Interviewer: A phenylalanine sits on a strand at the binding site of our target, dehydrogenase/reductase SDR family member 11-like from Schistocerca.

The target is: MLNRGVDDGFIIHINSLACHLPTFDEVYAMYCASKYAVKALLDGLRLDLVTRKSNIRVGQISPGVVITEIFDNLTKLSKEAALAMAHFLPEDVAAAAVYMLSQQPRVQVYDIILRPTGSAF

The starting 70-residue minibinder is: QHSHFNAILEVFDGDRFVAILAAADGSSEILDAILKMLLPEEDLRKLRESGESVEFDVDGRRVRVRFVPQ

Here is the predicted structure of the unmutated complex.
Amino acid sequence: MLNRGVDDGFIIHINSLACHLPTFDEVYAMYCASKYAVKALLDGLRLDLVTRKSNIRVGQISPGVVITEIFDNLTKLSKEAALAMAHFLPEDVAAAAVYMLSQQPRVQVYDIILRPTGSAF
Amino acid sequence: QHSHFNAILEVFDGDRFVAILAAADGSSEILDAILKMLLPEEDLRKLRESGESVEFDVDGRRVRVRFVPQ
């Protein structure tokens, strides 16, 4: 290989479990639809890279509930109510990303679905 | 290619692309947690203070991390 295009990079999208779930109700329909769209973009990117004969890996992480400022703003829950739900910390999702990055270049961890233990969804 | 994302973290080894981590709803806490697992606290402080890229080791590779504005 004469160029430095040893294409062993990795594009990782942090998506949501919602890209794998049926719509719960009208309020969440657009949110879920947007997450399915992100999944479809990943699928398209993978196929484009294969067509271009690139060895760049792509994948996503699809976590359930993660306690973040954005989650609190979206749900309008009190801090106490949010912490009572089965949930992840941001560090739990970050560990999945590190795992994906640590694999041999021939291994494309394509989707990691994480559900909090005891979560209804 | 990133029009559906509102927070992007790029990882480089020197000038060589290594990874892009993109959040579809832009939780800075998740990207911060990833940085915390990848970078020593000293390098995190340098990144926060300067806004410039920071280099570190991942699995024996030297990588560069920077935020890309939305």

How do they meet?

Designer: That phenylalanine is target F10. The binder's second strand pairs with the backbone of target F10, I12 and I14, while its first helix lies against target P90 to V98. These structures and all effects on binding are a model's presumably reasonable guesses, not measurements.

Interviewer: What about a candidate with binder mutations V18→F, A24→F, I34→V and M37→F? V18 and A24 hydrogen-bond to the target strand, while I34 and M37 rest on the target helix around A94.

Designer: Predicted binding is about the same, so the start stays. The binder shifts, with F18 reaching target L101, F24 target K35, V34 target V93 and F37 target E91. Gains and losses may cancel.

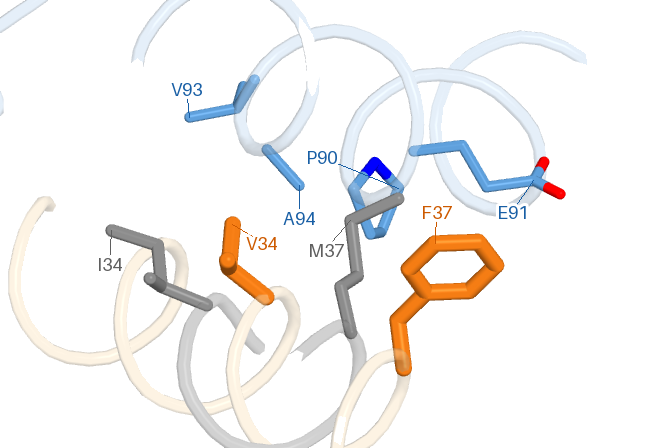
I34→V and M37→F near target P90, E91, V93 and A94, with old side chains gray, new ones orange and target residues blue. Each close-up shows one of several predicted models, with close polar atoms joined by dashes; a bond that most other predictions lack is treated as absent in the text.

Interviewer: And V11→I with L21→I? V11 has no stable target contact, and L21 lies against target I12.

Designer: Predicted binding is much stronger, making this the best design so far. I21 touches both I12 and I14 of the target, while binder I11 still makes no contact. Branched isoleucine suits strands and may fit this hydrophobic patch better, though neither mutation is tested alone.

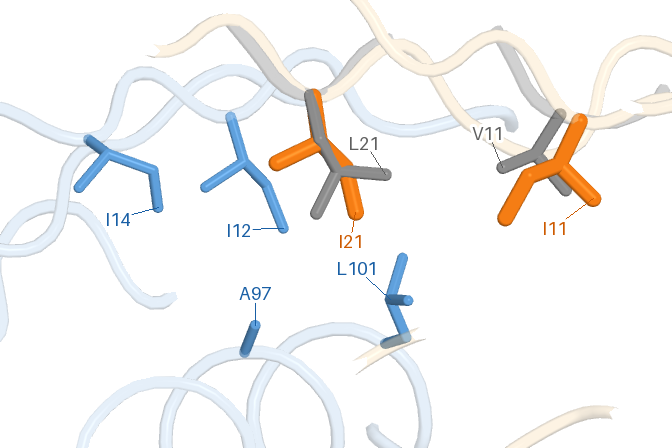
L21→I and V11→I, with target I12, I14, A97 and L101.

Interviewer: Take R16→E, A22→V, E29→D and L38→K. On the target, R16 forms a salt bridge with D8, A22 pairs with the strand, E29 meets T68, E69 and P90, and L38 grazes V98.

Designer: These weaken predicted binding and are dropped. V22 adds contact with target H13 and D29 keeps its neighbours, but K38 loses contact and E16 puts a negative charge beside target D8. That repulsion is one plausible cause.

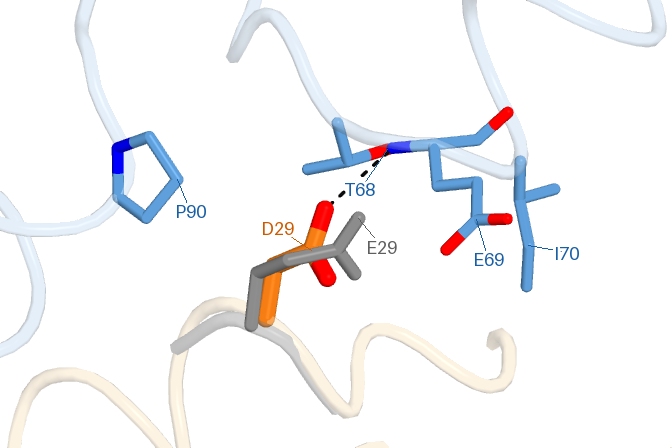
E29→D beside target T68, E69, I70 and P90.

Interviewer: What of H4→T and A19→F? H4 now has no lasting contact, and A19 brushes target F10 and L101.

Designer: Predicted binding is much weaker, so neither stays. T4 meets target V38, and F19 only skims target F10. The ring may be too bulky there, but the contacts don't explain so large a loss.

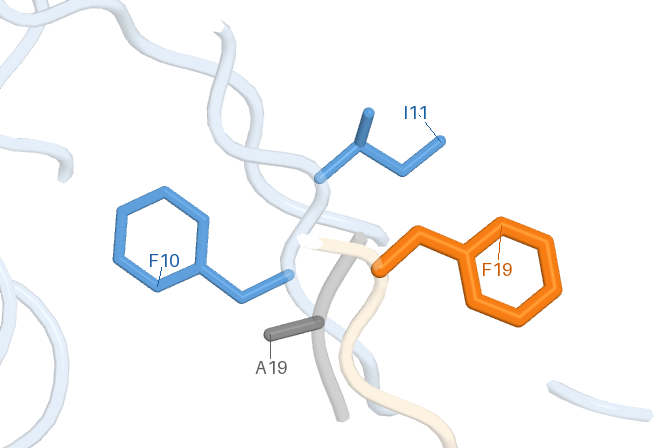
A19→F near target F10 and I11.

Interviewer: Next come A22→I, D32→L, K36→R and V58→F. Only A22 holds the target, through backbone bonds to I12 and I14.

Designer: With stronger predicted binding, this becomes the best design so far. I22 keeps those bonds and packs against target H13. R36 grazes target E91, F58 grazes target L101, and L32 makes no contact. Binder D25 also gains a hydrogen bond to target Y31. Added packing may help, but the credit is shared.

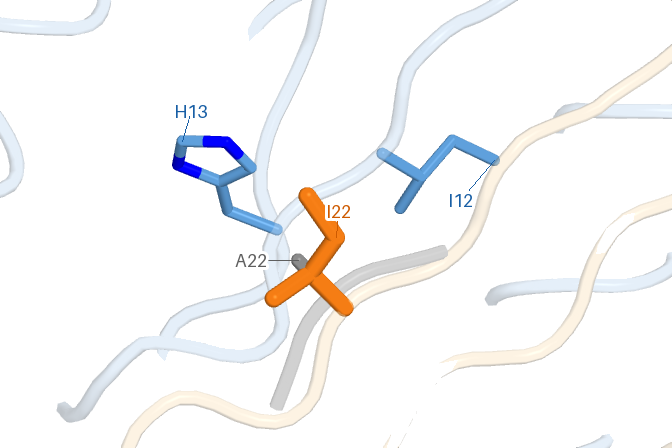
A22→I beside target I12 and H13.

Interviewer: How about R61→I? That arginine, on the fourth strand, forms a salt bridge with target D8.

Designer: Predicted binding weakens, so R61 stays. I61 loses contact, and although binder R16 takes up a bridge to target D8, it apparently doesn't compensate.

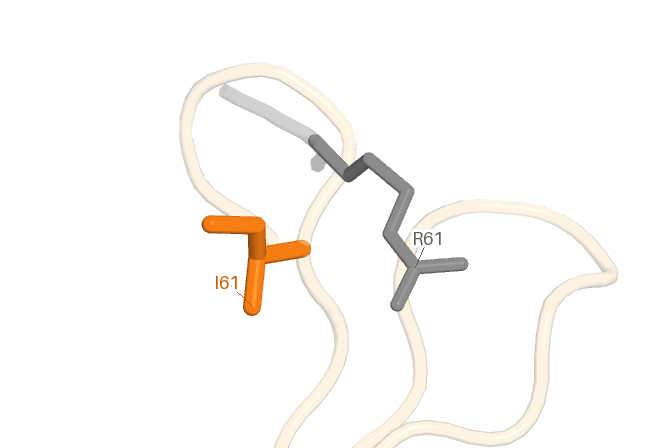
R61→I, with no target residue close enough to draw.

Interviewer: And D25→E, in the loop that bonds to target Y31 and K35?

Designer: Predicted binding hardly changes, and D25 remains. The longer glutamate loses both the hydrogen bond and the salt bridge, merely brushing target I70, which suggests neither is essential.

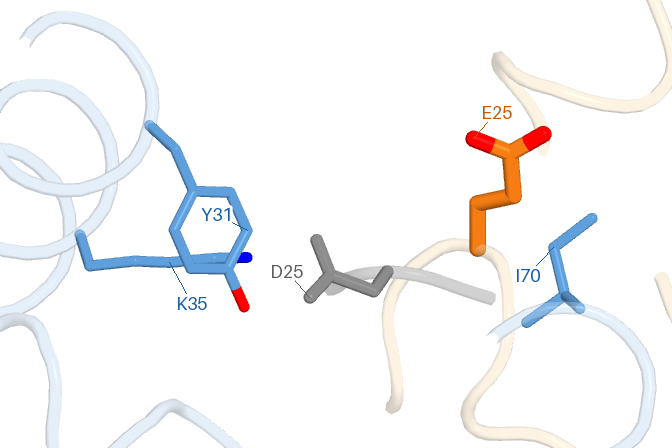
D25→E near target Y31, K35 and I70.

Interviewer: What does R36→L do? This helix residue lightly touches target E91.

Designer: It makes predicted binding much weaker and is discarded. L36 has no stable contact, and binder D25 loses its bond to target Y31. A positive charge near the acidic target E91 may matter, though such a faint contact hardly explains the size of the loss.

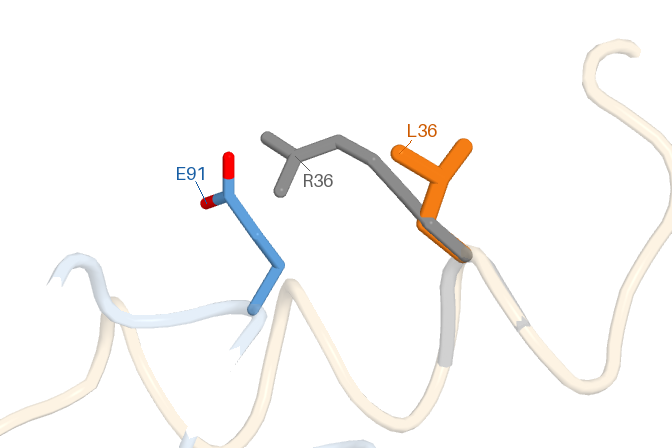
R36→L near target E91.

Interviewer: Consider F12→D with D25→W. F12, on the first strand, has no steady target contact, while D25 holds target Y31 and K35.

Designer: Predicted binding is far weaker, and both are dropped. W25 leans on target K35, the binder shifts, and its F17 leaves target G9, F10 and I11. D12 makes no contact, but a charge there might disturb the binder's own fold.

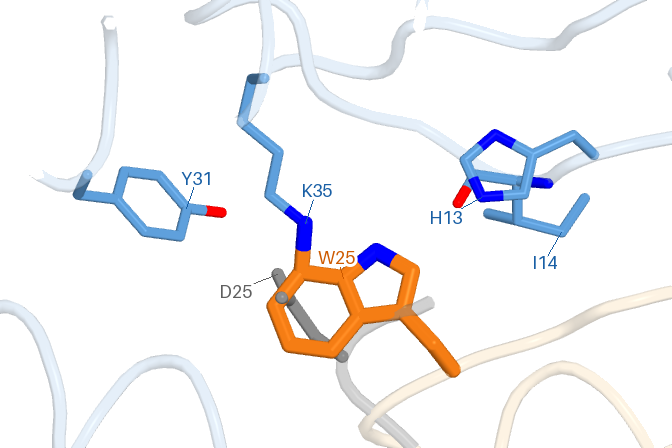
D25→W among target H13, I14, Y31 and K35.

Interviewer: And M37→D? The methionine covers target A94, A95 and V98.

Designer: Weaker predicted binding keeps M37 in place. D37 only just reaches target V98, and a short, charged side chain is probably a poor cover for that nonpolar surface.

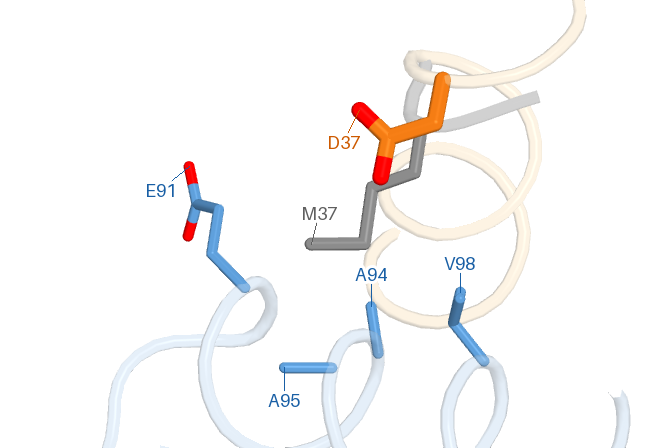
M37→D facing target E91, A94, A95 and V98.

Interviewer: What about E29→D alone? E29 rests on target T68 and P90 and bonds to the backbone of target E69, close to its like charge.

Designer: Predicted binding is essentially unchanged, so E29 stays. Aspartate keeps all those interactions, which suggests the earlier candidate containing it suffered from its other mutations.

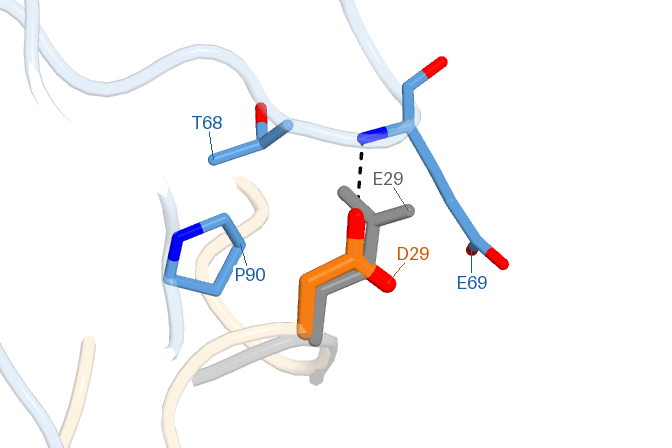
E29→D beside target T68, E69 and P90.

Interviewer: Now F12→Q, A19→Q, I20→V and G26→L. F12 makes no contact. On the target, A19 brushes F10 and L101, I20 pairs with F10 and I12, and G26 grazes I70.

Designer: Predicted binding comes out much weaker, and none is kept. The strand pairing slips, so Q19 and I21 bond to target F10, V20 packs there instead, and F17 leaves its patch. L26 makes only glancing contacts. Again a polar replacement for binder F12 accompanies a shift, though its role isn't isolated.

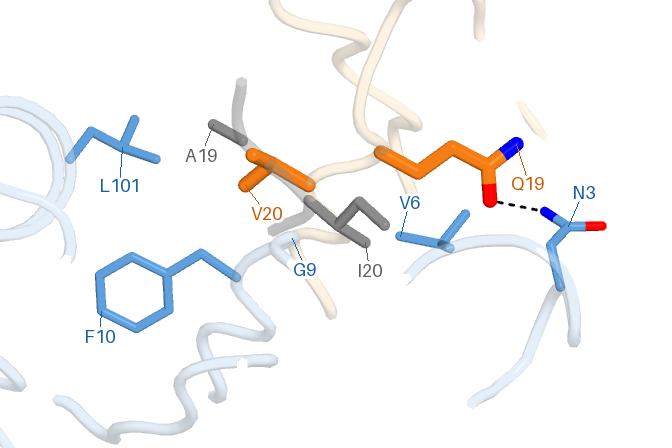
I20→V and A19→Q near target V6, G9, F10 and L101.

Interviewer: How do F17→I, S27→I, A33→S and F58→P fare? On the target, F17 covers G9, F10, I11 and I56, S27 skims T68 and I70, A33 meets P90 and E91, and F58 brushes L101.

Designer: They give weaker predicted binding and are set aside. I17 only grazes target V6, I27 skims target T68, S33 loses target P90, and P58 loses contact. Giving up the broad ring at 17 may contribute, as may a proline in a strand.

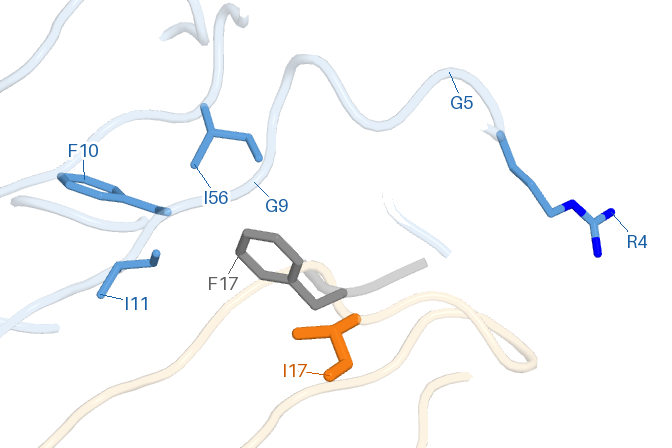
F17→I near target G9, F10, I11 and I56.

Interviewer: And D59→Q, a loop residue with no stable target contact?

Designer: Predicted binding is stronger, giving a new best design so far. Q59 hydrogen-bonds to the backbone of target L101. Glutamine is longer and, unlike aspartate, can donate a hydrogen bond, which likely explains the gain. It comes despite binder D25 losing its bond to target Y31.

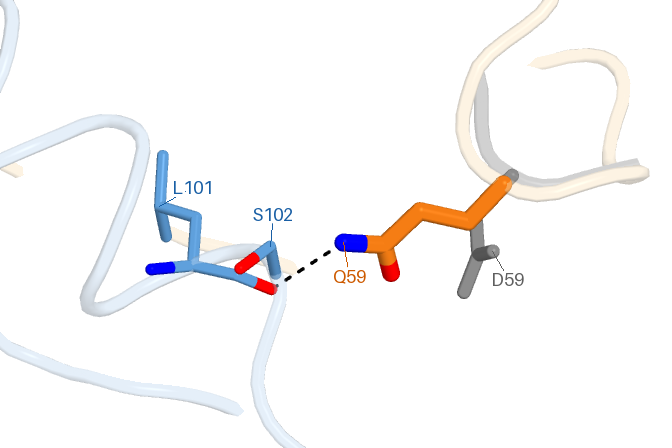
D59→Q beside target L101 and S102.

Interviewer: What about I30→V, where the helix packs against target I14, P90 and V93?

Designer: Predicted binding holds level, and I30 remains. Valine touches the same residues, so the extra carbon seems dispensable.

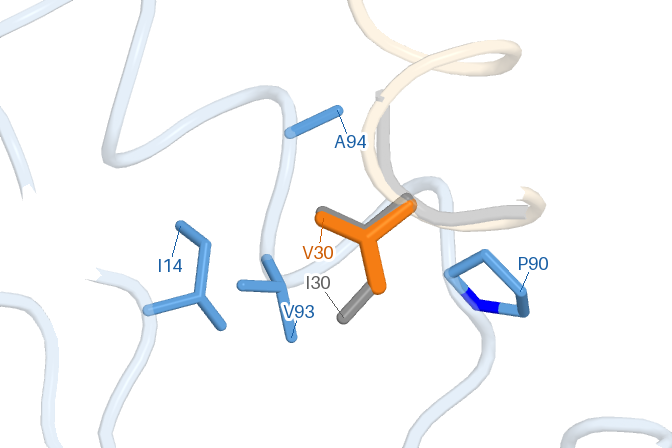
I30→V among target I14, P90, V93 and A94.

Interviewer: And Q1→F, at a terminus with no lasting target contact?

Designer: There is no real change in predicted binding, so Q1 stays. F1 reaches target A37, but a contact from a probably mobile end seems to add little.

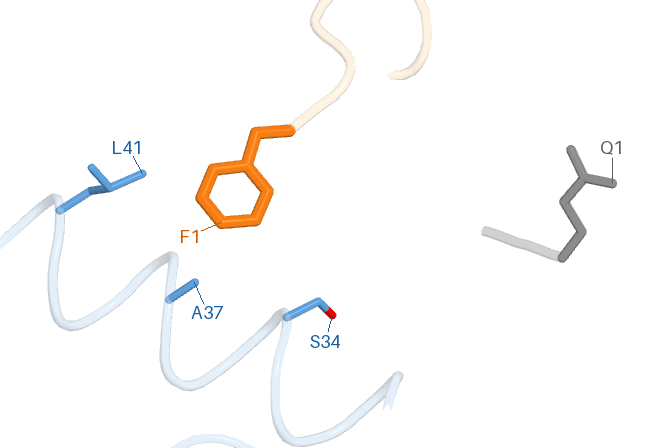
Q1→F near target S34, A37 and L41.

Interviewer: Which design is best overall?

Designer: The one carrying V11→I, L21→I, A22→I, D32→L, K36→R, V58→F and D59→Q. Its predicted binding is much stronger than the start's, and its interface is modelled with confidence.

Its sequence is: QHSHFNAILEIFDGDRFVAIIIAADGSSEILLAILRMLLPEEDLRKLRESGESVEFDFQGRRVRVRFVPQ

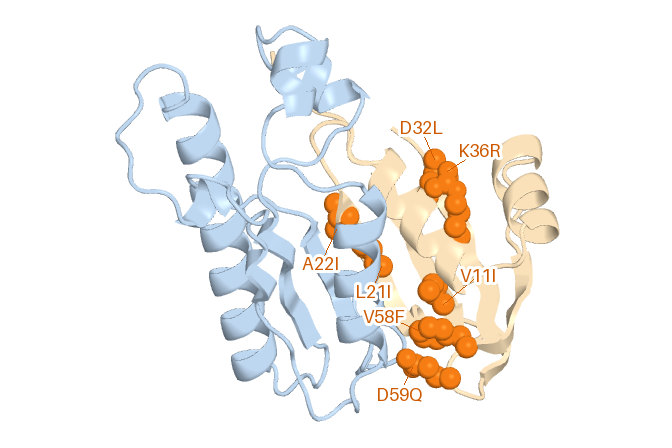
The final complex, with the target pale blue, the binder pale orange and side chains that differ from the start as orange spheres.

Interviewer: So what does this target want from a binder?

Designer: The predictions favor a strand whose positions 18, 20 and 22 pair with the backbone of target F10, I12 and I14. Around it they favor an aromatic ring at 17 and isoleucines at 21 and 22, though these are only tested in combinations. On the binder's helix, nonpolar residues at 30, 33, 34 and 37 cover target P90 to V98, with valine also acceptable at 30 and either acid at 29. At the edges they favor arginines at 36 and 61, near target E91 and D8, and F58 with a glutamine at 59 beside target L101.

They argue against aspartate at 37 and against swapping either of those arginines for a hydrophobic residue. Less certainly, they disfavor an acid at 16, a large side chain at 19 and a polar replacement for binder F12.